Binding a Helical Regulator: Oily Stripes Among Charges

How does a small protein hold a surface that is oily in one place and charged in the next? That is the problem posed by this target, a DNA-binding transcriptional regulator of the XRE family, with a helix-turn-helix domain, from Micromonospora. Its site offers leucines and valines that favor oily partners, set among lysines, arginines and glutamates that favor opposite charges. The binder is a 94-residue minibinder. All structures here are modelled, and every statement about binding is a computed prediction, not a measurement.

Target sequence: METRWKRLRFERGWSQRDVLRRMEAVARRQGVPFPSEESAKKAISRWENGHSKPTSFYYGLLAEVFDLPPDDGPSPVAAPKPGTVTAELVALRVEVARLSELVSHLAAVA
Starting design: SKLTEKERKELITFLFDAIIEAQELQDKVEELIRKGATKEEKIKIIKEVISFLKEFKEKALKRFGGKGPELDEMLEEFEEIIKKLEKILKKVEQ

The two are predicted to dock like this:
Amino acid sequence: METRWKRLRFERGWSQRDVLRRMEAVARRQGVPFPSEESAKKAISRWENGHSKPTSFYYGLLAEVFDLPPDDGPSPVAAPKPGTVTAELVALRVEVARLSELVSHLAAVA
Amino acid sequence: SKLTEKERKELITFLFDAIIEAQELQDKVEELIRKGATKEEKIKIIKEVISFLKEFKEKALKRFGGKGPELDEMLEEFEEIIKKLEKILKKVEQ
Repeated sequence: METRWKRLRFERGWSQRDVLRRMEAVARRQGVPFPSEESAKKAISRWENGHSKPTSFYYGLLAEVFDLPPDDGPSPVAAPKPGTVTAELVALRVEVARLSELVSHLAAVA
Repeated sequence: SKLTEKERKELITFLFDAIIEAQELQDKVEELIRKGATKEEKIKIIKEVISFLKEFKEKALKRFGGKGPELDEMLEEFEEIIKKLEKILKKVEQ
């Protein structure tokens, strides 16, 4: 299944690296942190293949790159502000907890 | 928090990178669950997950230790997870 992100990139004739460079330029102009090149490439691939969805922060960068409307979806009431240490700590805790549960399931399967 | 602006940005980037690596490991584990894993494959991936958590904890303490109570609390949680996974690994190795 082709995701929105893959379609938008193909329409412009861009490589995934072109998208990465454009997102980095947006982040630089806005004075916000940006991941390592290796991690950004992995994130773009995951979004394009439907393995994950960009967070509101990453959607903001993608919206600038692809000239899309702002992300106007409601946030959970207790959700921390995107692009903060607290928000990224919460996100990492969730991913590690899920990873731990998956490993436990793998070990239990015959 | 006691983080400078530069340190705050560095920590956020460090956390972004860790989130992606955790997701990559989740994909590997999910694939092994779906196709069936040999004992050796289970041992290998469990060791990779433990190594990821230990390396993350070590780097986080070295670069940011004592500068954020939320980070320190998460690292304590990760230590508990590491201990759990080490027990699982020993059981699988039997």

Helix 1 of the binder supplies most of the contacts, reaching from the target's P33–S36 loop to its H105 and L106. Helices 2 and 3 add more along the target's long helix, from T86 to A107. Each trial edits the best design so far, called the parent; at first this is the starting design.

1. What happens when F56H on helix 2 is joined by E73D on helix 3? F56 packs on the target's L92, and E73 forms a salt bridge with its R93. The pair is predicted to be neutral, so the parent stays. H56 has no steady target contact, and D73 only grazes R93. Aspartate keeps the negative charge but is one carbon shorter, which probably explains the weaker touch.

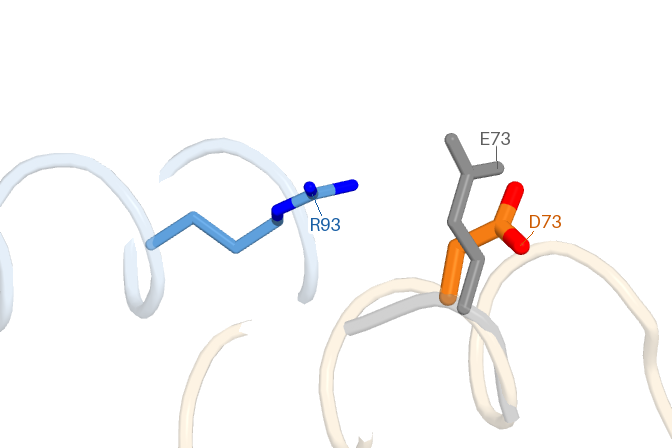
Close-up of E73D near the target's R93, with the old side chain gray, the new one orange and the target's residues blue. Throughout, dashed lines are the polar contacts of just the one model drawn; only those that persist from model to model count as bonds in the text.

2. Can helix 1 trade bulk between two oily positions, with L15V and I33F? L15 packs on the target's E88 and L89; I33 packs on H105 and L106. Predicted binding is unchanged, and the parent is kept. V15 holds both contacts and adds L92, while F33 adds V109. Both replacements are still hydrophobic, which likely lets them stay against the same oily surface.

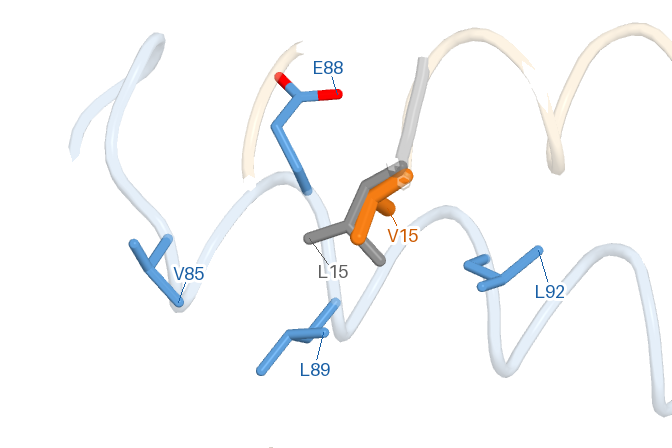
Close-up of L15V with the target's V85, E88, L89 and L92.

3. Does extra size help in A18W, on helix 1, alongside F78Y, on helix 3? A18 packs on the target's L92, and F78 on L92 and V96. Neither gain nor loss is predicted; the parent remains. W18 makes only slight contact with L92, and Y78 keeps V96 but loses L92. Tyrosine is still aromatic, which may be why it holds on to V96.

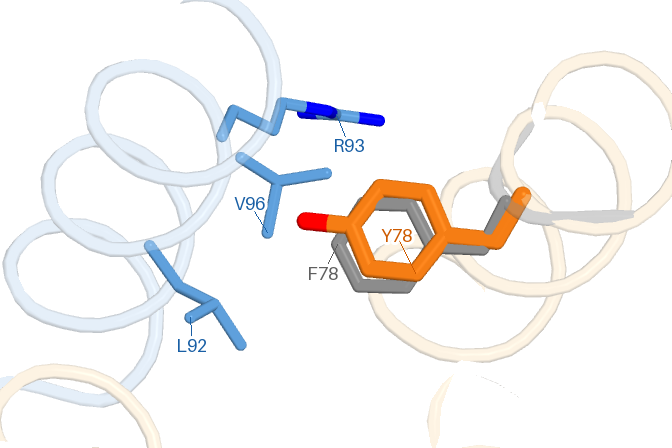
Close-up of F78Y with the target's L92, R93 and V96.

4. How much oily surface can be given up with I12T and F56V? I12, on helix 1, packs on the target's P33, T84 and V85; F56 packs on L92. The edits are predicted to be neutral, and neither is carried forward. T12 keeps only P33, and V56 has no steady contact. Threonine is smaller and more polar than isoleucine, a likely reason for its shorter contact list, but the contacts do not show what offsets the loss.

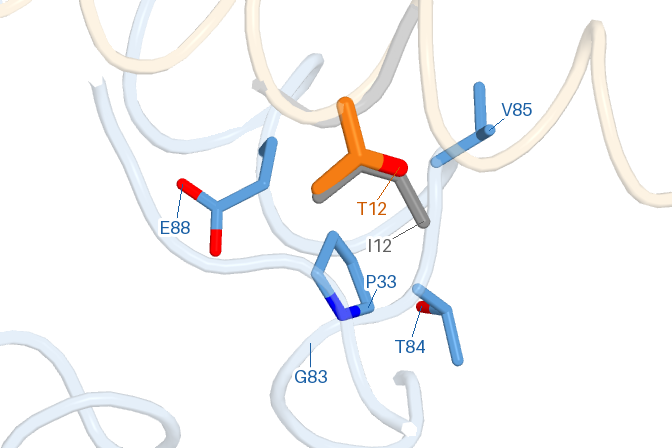
Close-up of I12T with the target's P33, G83, T84, V85 and E88.

5. What if a polar side chain in the middle of helix 1 turns oily, with Q26L beside F56M? Q26 hydrogen-bonds to the side chain and backbone of the target's E95 and packs on R98, L99 and L102. F56 again packs on L92. This version is a poorer predicted binder, so the parent stays. L26 packs on L99 and V103, M56 has no steady contact, and the whole pose shifts. Leucine's side chain cannot hydrogen-bond, which may contribute, but the shift and the second edit leave the cause open.

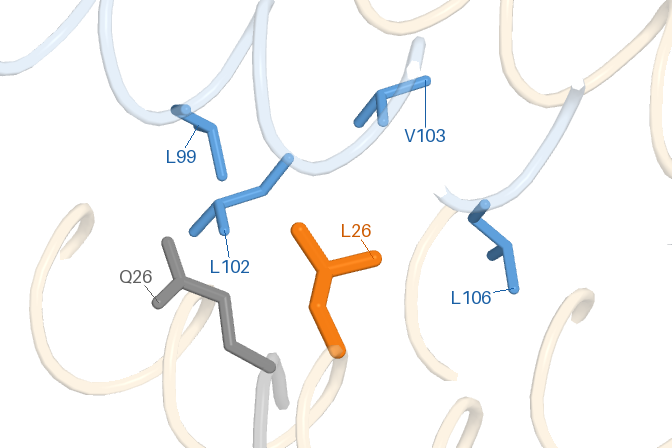
Close-up of Q26L with the target's L99, L102, V103 and L106, the old binder laid onto the new pose.

6. Can an aromatic ring stand in for a charge when E77Y accompanies F56V? E77, on helix 3, has a salt bridge with the target's R93, and F56 packs on L92. The answer is a predicted draw, and the parent is unchanged. Y77 packs on R93 and V96, V56 has no steady contact, and the neighboring E73 loses its own salt bridge with R93. Tyrosine's large ring probably supplies packing in place of the lost charge pairing.

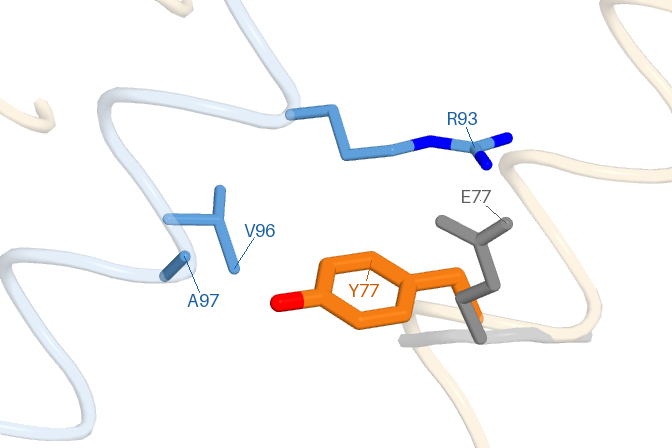
Close-up of E77Y with the target's R93, V96 and A97.

7. Does I19L on helix 1 matter, and does E73Q miss its charge? I19 packs on the target's A91 and L92; E73 has its salt bridge with R93. The combination is predicted to bind about as tightly as the parent, which stays. L19 keeps both contacts and adds E95, while Q73 barely reaches R93. Glutamine is uncharged, so the salt bridge cannot form, yet no clear penalty is predicted.

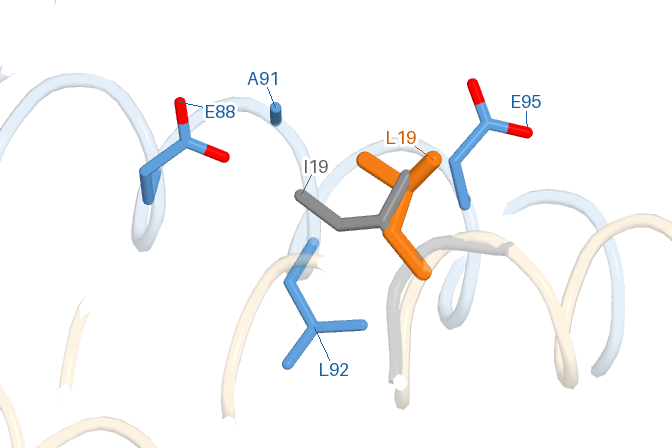
Close-up of I19L with the target's E88, A91, L92 and E95.

8. Are two small reshapings, L11I on helix 1 and I81V on helix 3, enough to matter? L11 packs on the target's V85, while I81 only skims V96 and S100. Predicted binding is unchanged, and the parent goes on. I11 still packs on V85, and V81 is as marginal as before. Each edit swaps one hydrophobic side chain for another of similar character, which fits the flat result.

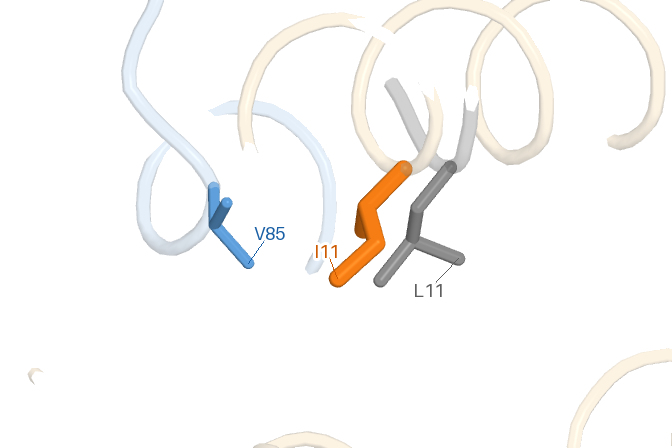
Close-up of L11I with the target's V85.

9. What do E70D and I88L do at opposite ends of helix 3's contact surface? E70 hydrogen-bonds to the target's T86, and I88 packs on S104. The pair is predicted to be neutral and is not kept. D70 makes only faint contact with T86 and L89; L88 moves its packing to A107. Aspartate's shorter side chain is a likely reason for the lost hydrogen bond.

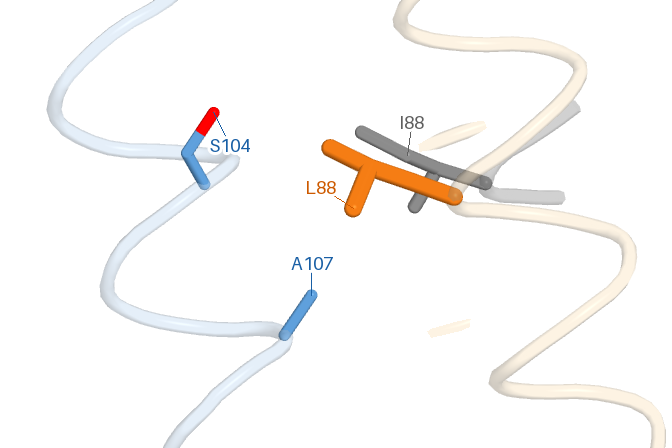
Close-up of I88L with the target's S104 and A107.

10. L15V returns, now with L32I, also on helix 1: does the new partner change the answer? L15 packs on the target's E88 and L89, and L32 on L106. It does not; the predicted effect is again neutral, and the parent holds. V15 touches E88, L89 and L92, while I32 only brushes L106. Valine is smaller but still oily, in keeping with its place beside the leucines.

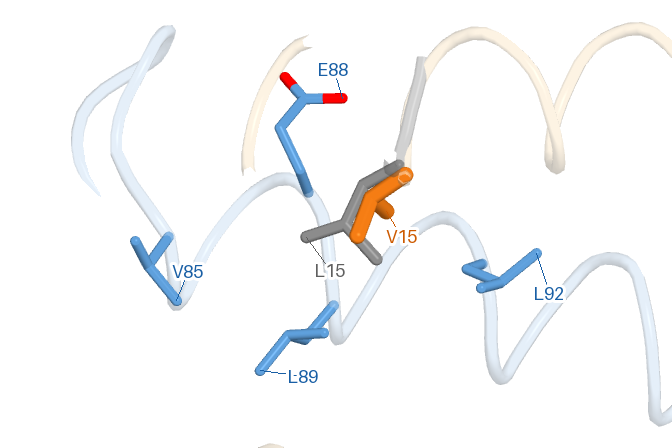
Close-up of L15V with the target's V85, E88, L89 and L92.

11. What if two neighbors on helix 1 are recast by Q23R and E24D? Q23 hydrogen-bonds to the target's R46 and E95, and E24 packs on its K42. The pair is predicted to strengthen binding by a large margin, and both edits enter the new parent. R23 forms a salt bridge with E95, and D24 forms salt bridges with K42 and R46. Pairing opposite charges probably helps, though the two edits' shares cannot be separated.

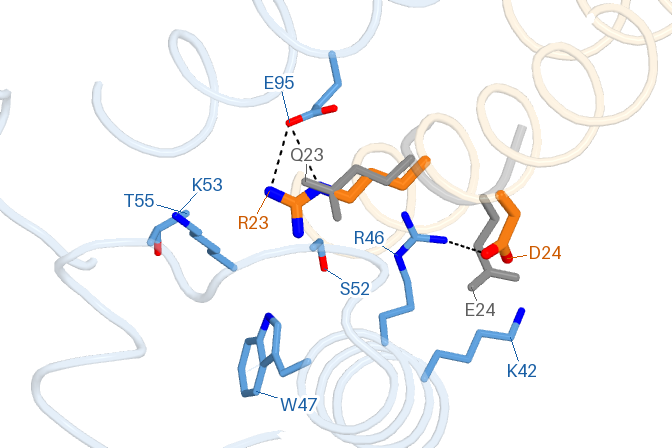
Close-up of Q23R and E24D with the target's K42, R46, W47, S52, K53, T55 and E95.

12. With those edits in place, can helix 1 take L11F and E30V? L11 packs on the target's V85, and E30 on L102. Predicted binding stays level, so the parent does too. F11 and V30 pack on the same residues as their predecessors. Both new side chains are hydrophobic, which suits V85 and L102.

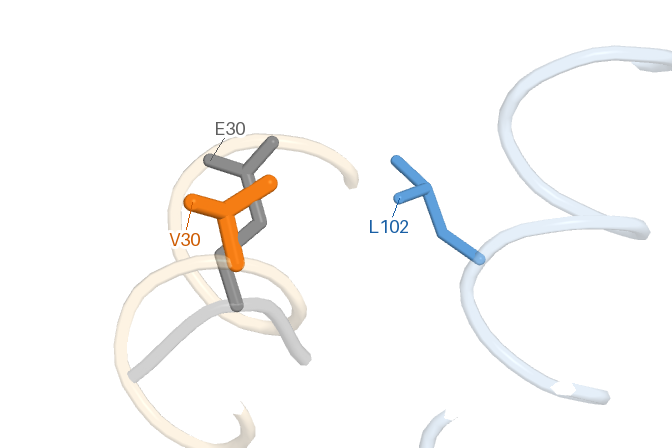
Close-up of E30V with the target's L102.

13. What follows from replacing a ring and a branched oily residue on helix 1, with F16M and I19T? F16 packs on the target's P35 and Y58; I19 packs on E88, A91 and L92. The new design is predicted to bind more tightly, a plain gain, and both edits join the parent. M16 packs on P33, F34, P35, F57 and E88, whereas T19 has only light contact with its surroundings. Methionine's flexible, oily chain may suit this mixed pocket, but no trial tests it without I19T.

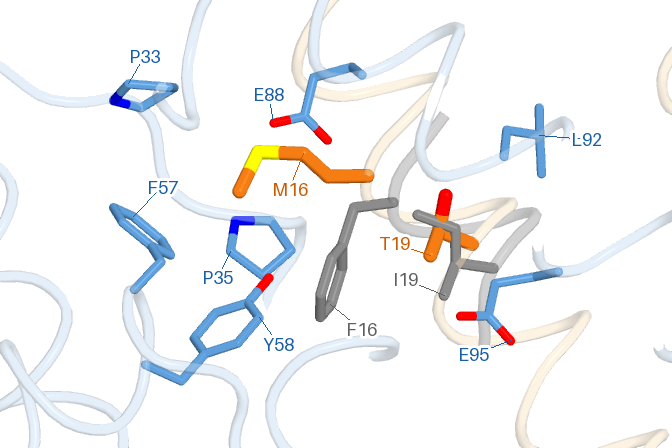
Close-up of F16M and I19T with the target's P33, P35, F57, Y58, E88, L92 and E95.

14. Can helix 1 accept I20L while D27Q removes a charge? I20 packs on the target's P35, S39, K42 and A43; D27 has a salt bridge with R46. The outcome is predicted to be neutral, and the parent is retained. L20 keeps P35, S39 and A43 and gains Y58, while Q27 packs on S52 instead. Glutamine has no charge to pair with R46, but the contacts do not show what makes up for that.

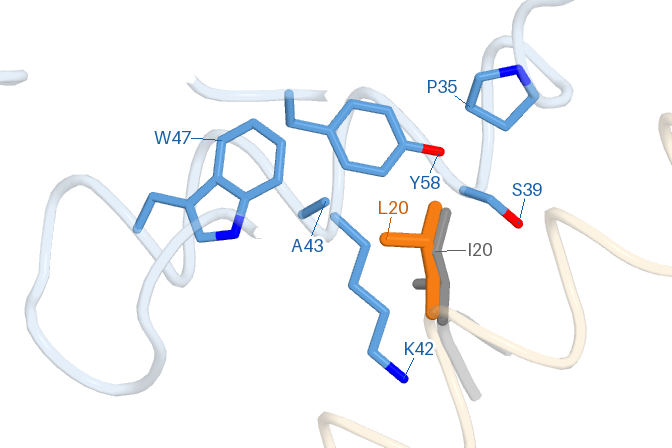
Close-up of I20L with the target's P35, S39, K42, A43, W47 and Y58.

15. How much does Q26 matter if Q26G strips its side chain away, while K42Y alters helix 2? Q26 hydrogen-bonds to the target's E95 and R98 and packs on R98, L99 and L102. The binder's K42 hydrogen-bonds to the backbone of L106 and V109 and packs on L106. Surprisingly, predicted binding is unchanged; the parent stays. G26 has only glancing contacts, while Y42 packs on L106 and A110. Tyrosine's ring may offset some of the loss, but this remains uncertain.

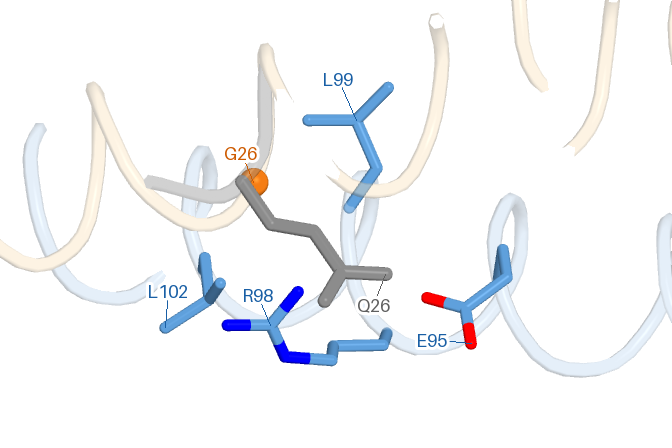
Close-up of Q26G with the target's E95, R98, L99 and L102.

16. Is E21D on helix 1 a safe shortening, and can F78K put a charge where a ring sat? E21 has a salt bridge with the target's K42, and F78 packs on L92 and V96. Together they are predicted to be neutral, and neither is adopted. D21 keeps its salt bridge, as its negative charge would allow, and K78 still packs on V96 but not L92.

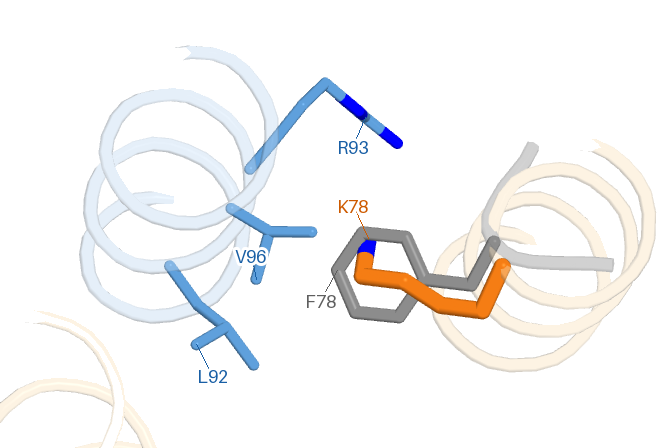
Close-up of F78K with the target's L92, R93 and V96.

17. What if helix 3 loses reach and charge together, through E70D and E73L? E70 hydrogen-bonds to the target's T86 and packs on L89; E73 has a salt bridge with R93. This pair is predicted to be deleterious, and the parent survives. D70 barely meets L89, and L73 has no steady contact. Leucine cannot pair with R93's charge, but E73Q lost that pairing without a clear penalty, so charge loss alone is not a sufficient account.

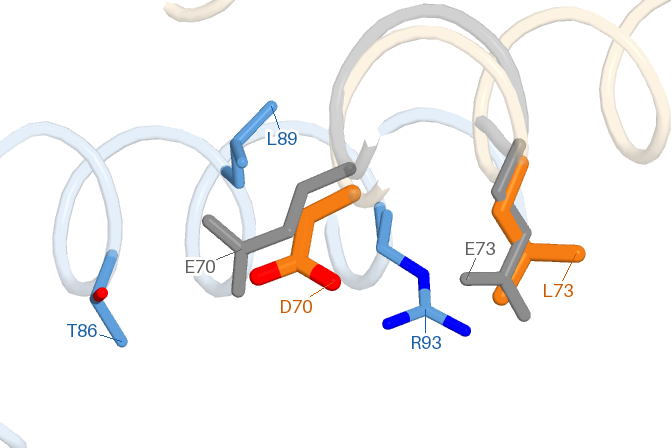
Close-up of E70D and E73L with the target's T86, L89 and R93.

18. Can E30R on helix 1 and K42N on helix 2 be tolerated together? E30 has a salt bridge with the target's R98 and packs on L102; the binder's K42 hydrogen-bonds to the backbone of L106 and V109 and packs on L106. The effect is predicted to be neutral, leaving the parent as it was. R30 and N42 keep only their packing, on L102 and L106. R30 has the same charge as R98, so the lost salt bridge is no surprise; the lack of a penalty is not explained by the contacts.

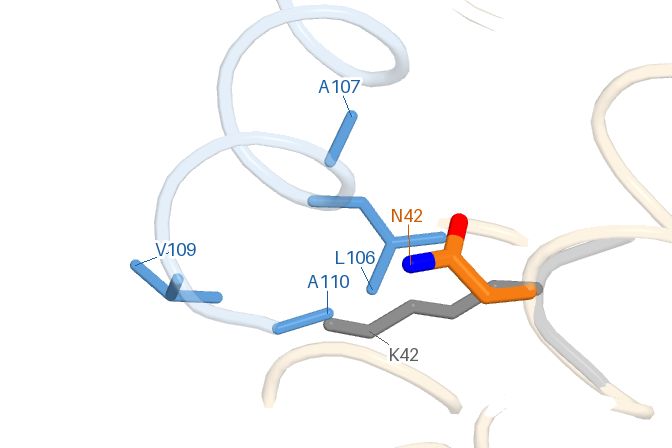
Close-up of K42N with the target's L106, A107, V109 and A110.

The best design is therefore the parent from trial 13, carrying Q23R, E24D, F16M and I19T. It is predicted to bind far more tightly than the starting design.

Final design: SKLTEKERKELITFLMDATIEARDLQDKVEELIRKGATKEEKIKIIKEVISFLKEFKEKALKRFGGKGPELDEMLEEFEEIIKKLEKILKKVEQ

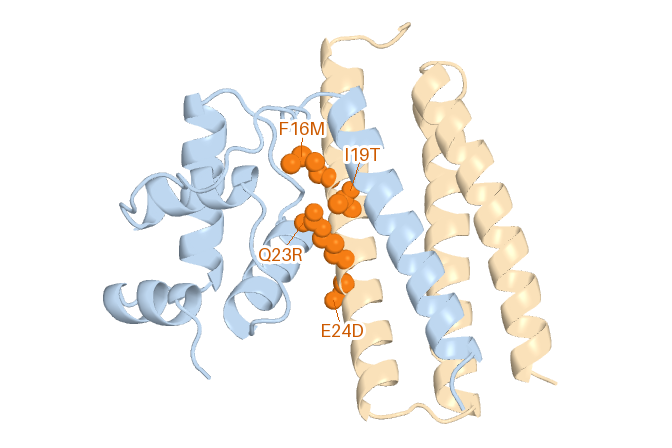
The whole final complex, with the target pale blue, the binder pale orange, and the side chains that differ from the start as orange spheres.

What does this target want from a binder? The predictions favor a helix 1 that does two jobs. Its oily positions, 11, 15, 25, 29 and 33, lie along the target's V85, L89, L99 and L106; changes of hydrophobic shape at 11, 15 and 33 are tolerated, while 25 and 29 are untested. Its charged positions answer the target's charges: R23 faces E95, and D24 faces K42 and R46. That pair of edits accompanies the largest predicted gain. Methionine at 16, beside the loop around P35, comes with a further gain, shared with T19.

Other positions look forgiving. At 12, 30, 56, 78 and the binder's own 42, quite different side chains are predicted to be neutral in at least one combination, so a lost contact need not mean weaker predicted binding.

What should be avoided? The predictions warn against leucine at 26 combined with methionine at 56, and against leucine at 73 combined with aspartate at 70. Neither pair was separated, but glycine at 26, and aspartate or glutamine at 73, came through without a clear penalty. The cautious reading is to keep a polar side chain at 26 and an acid at 73, facing R93, and to spend changes where opposite charges can meet.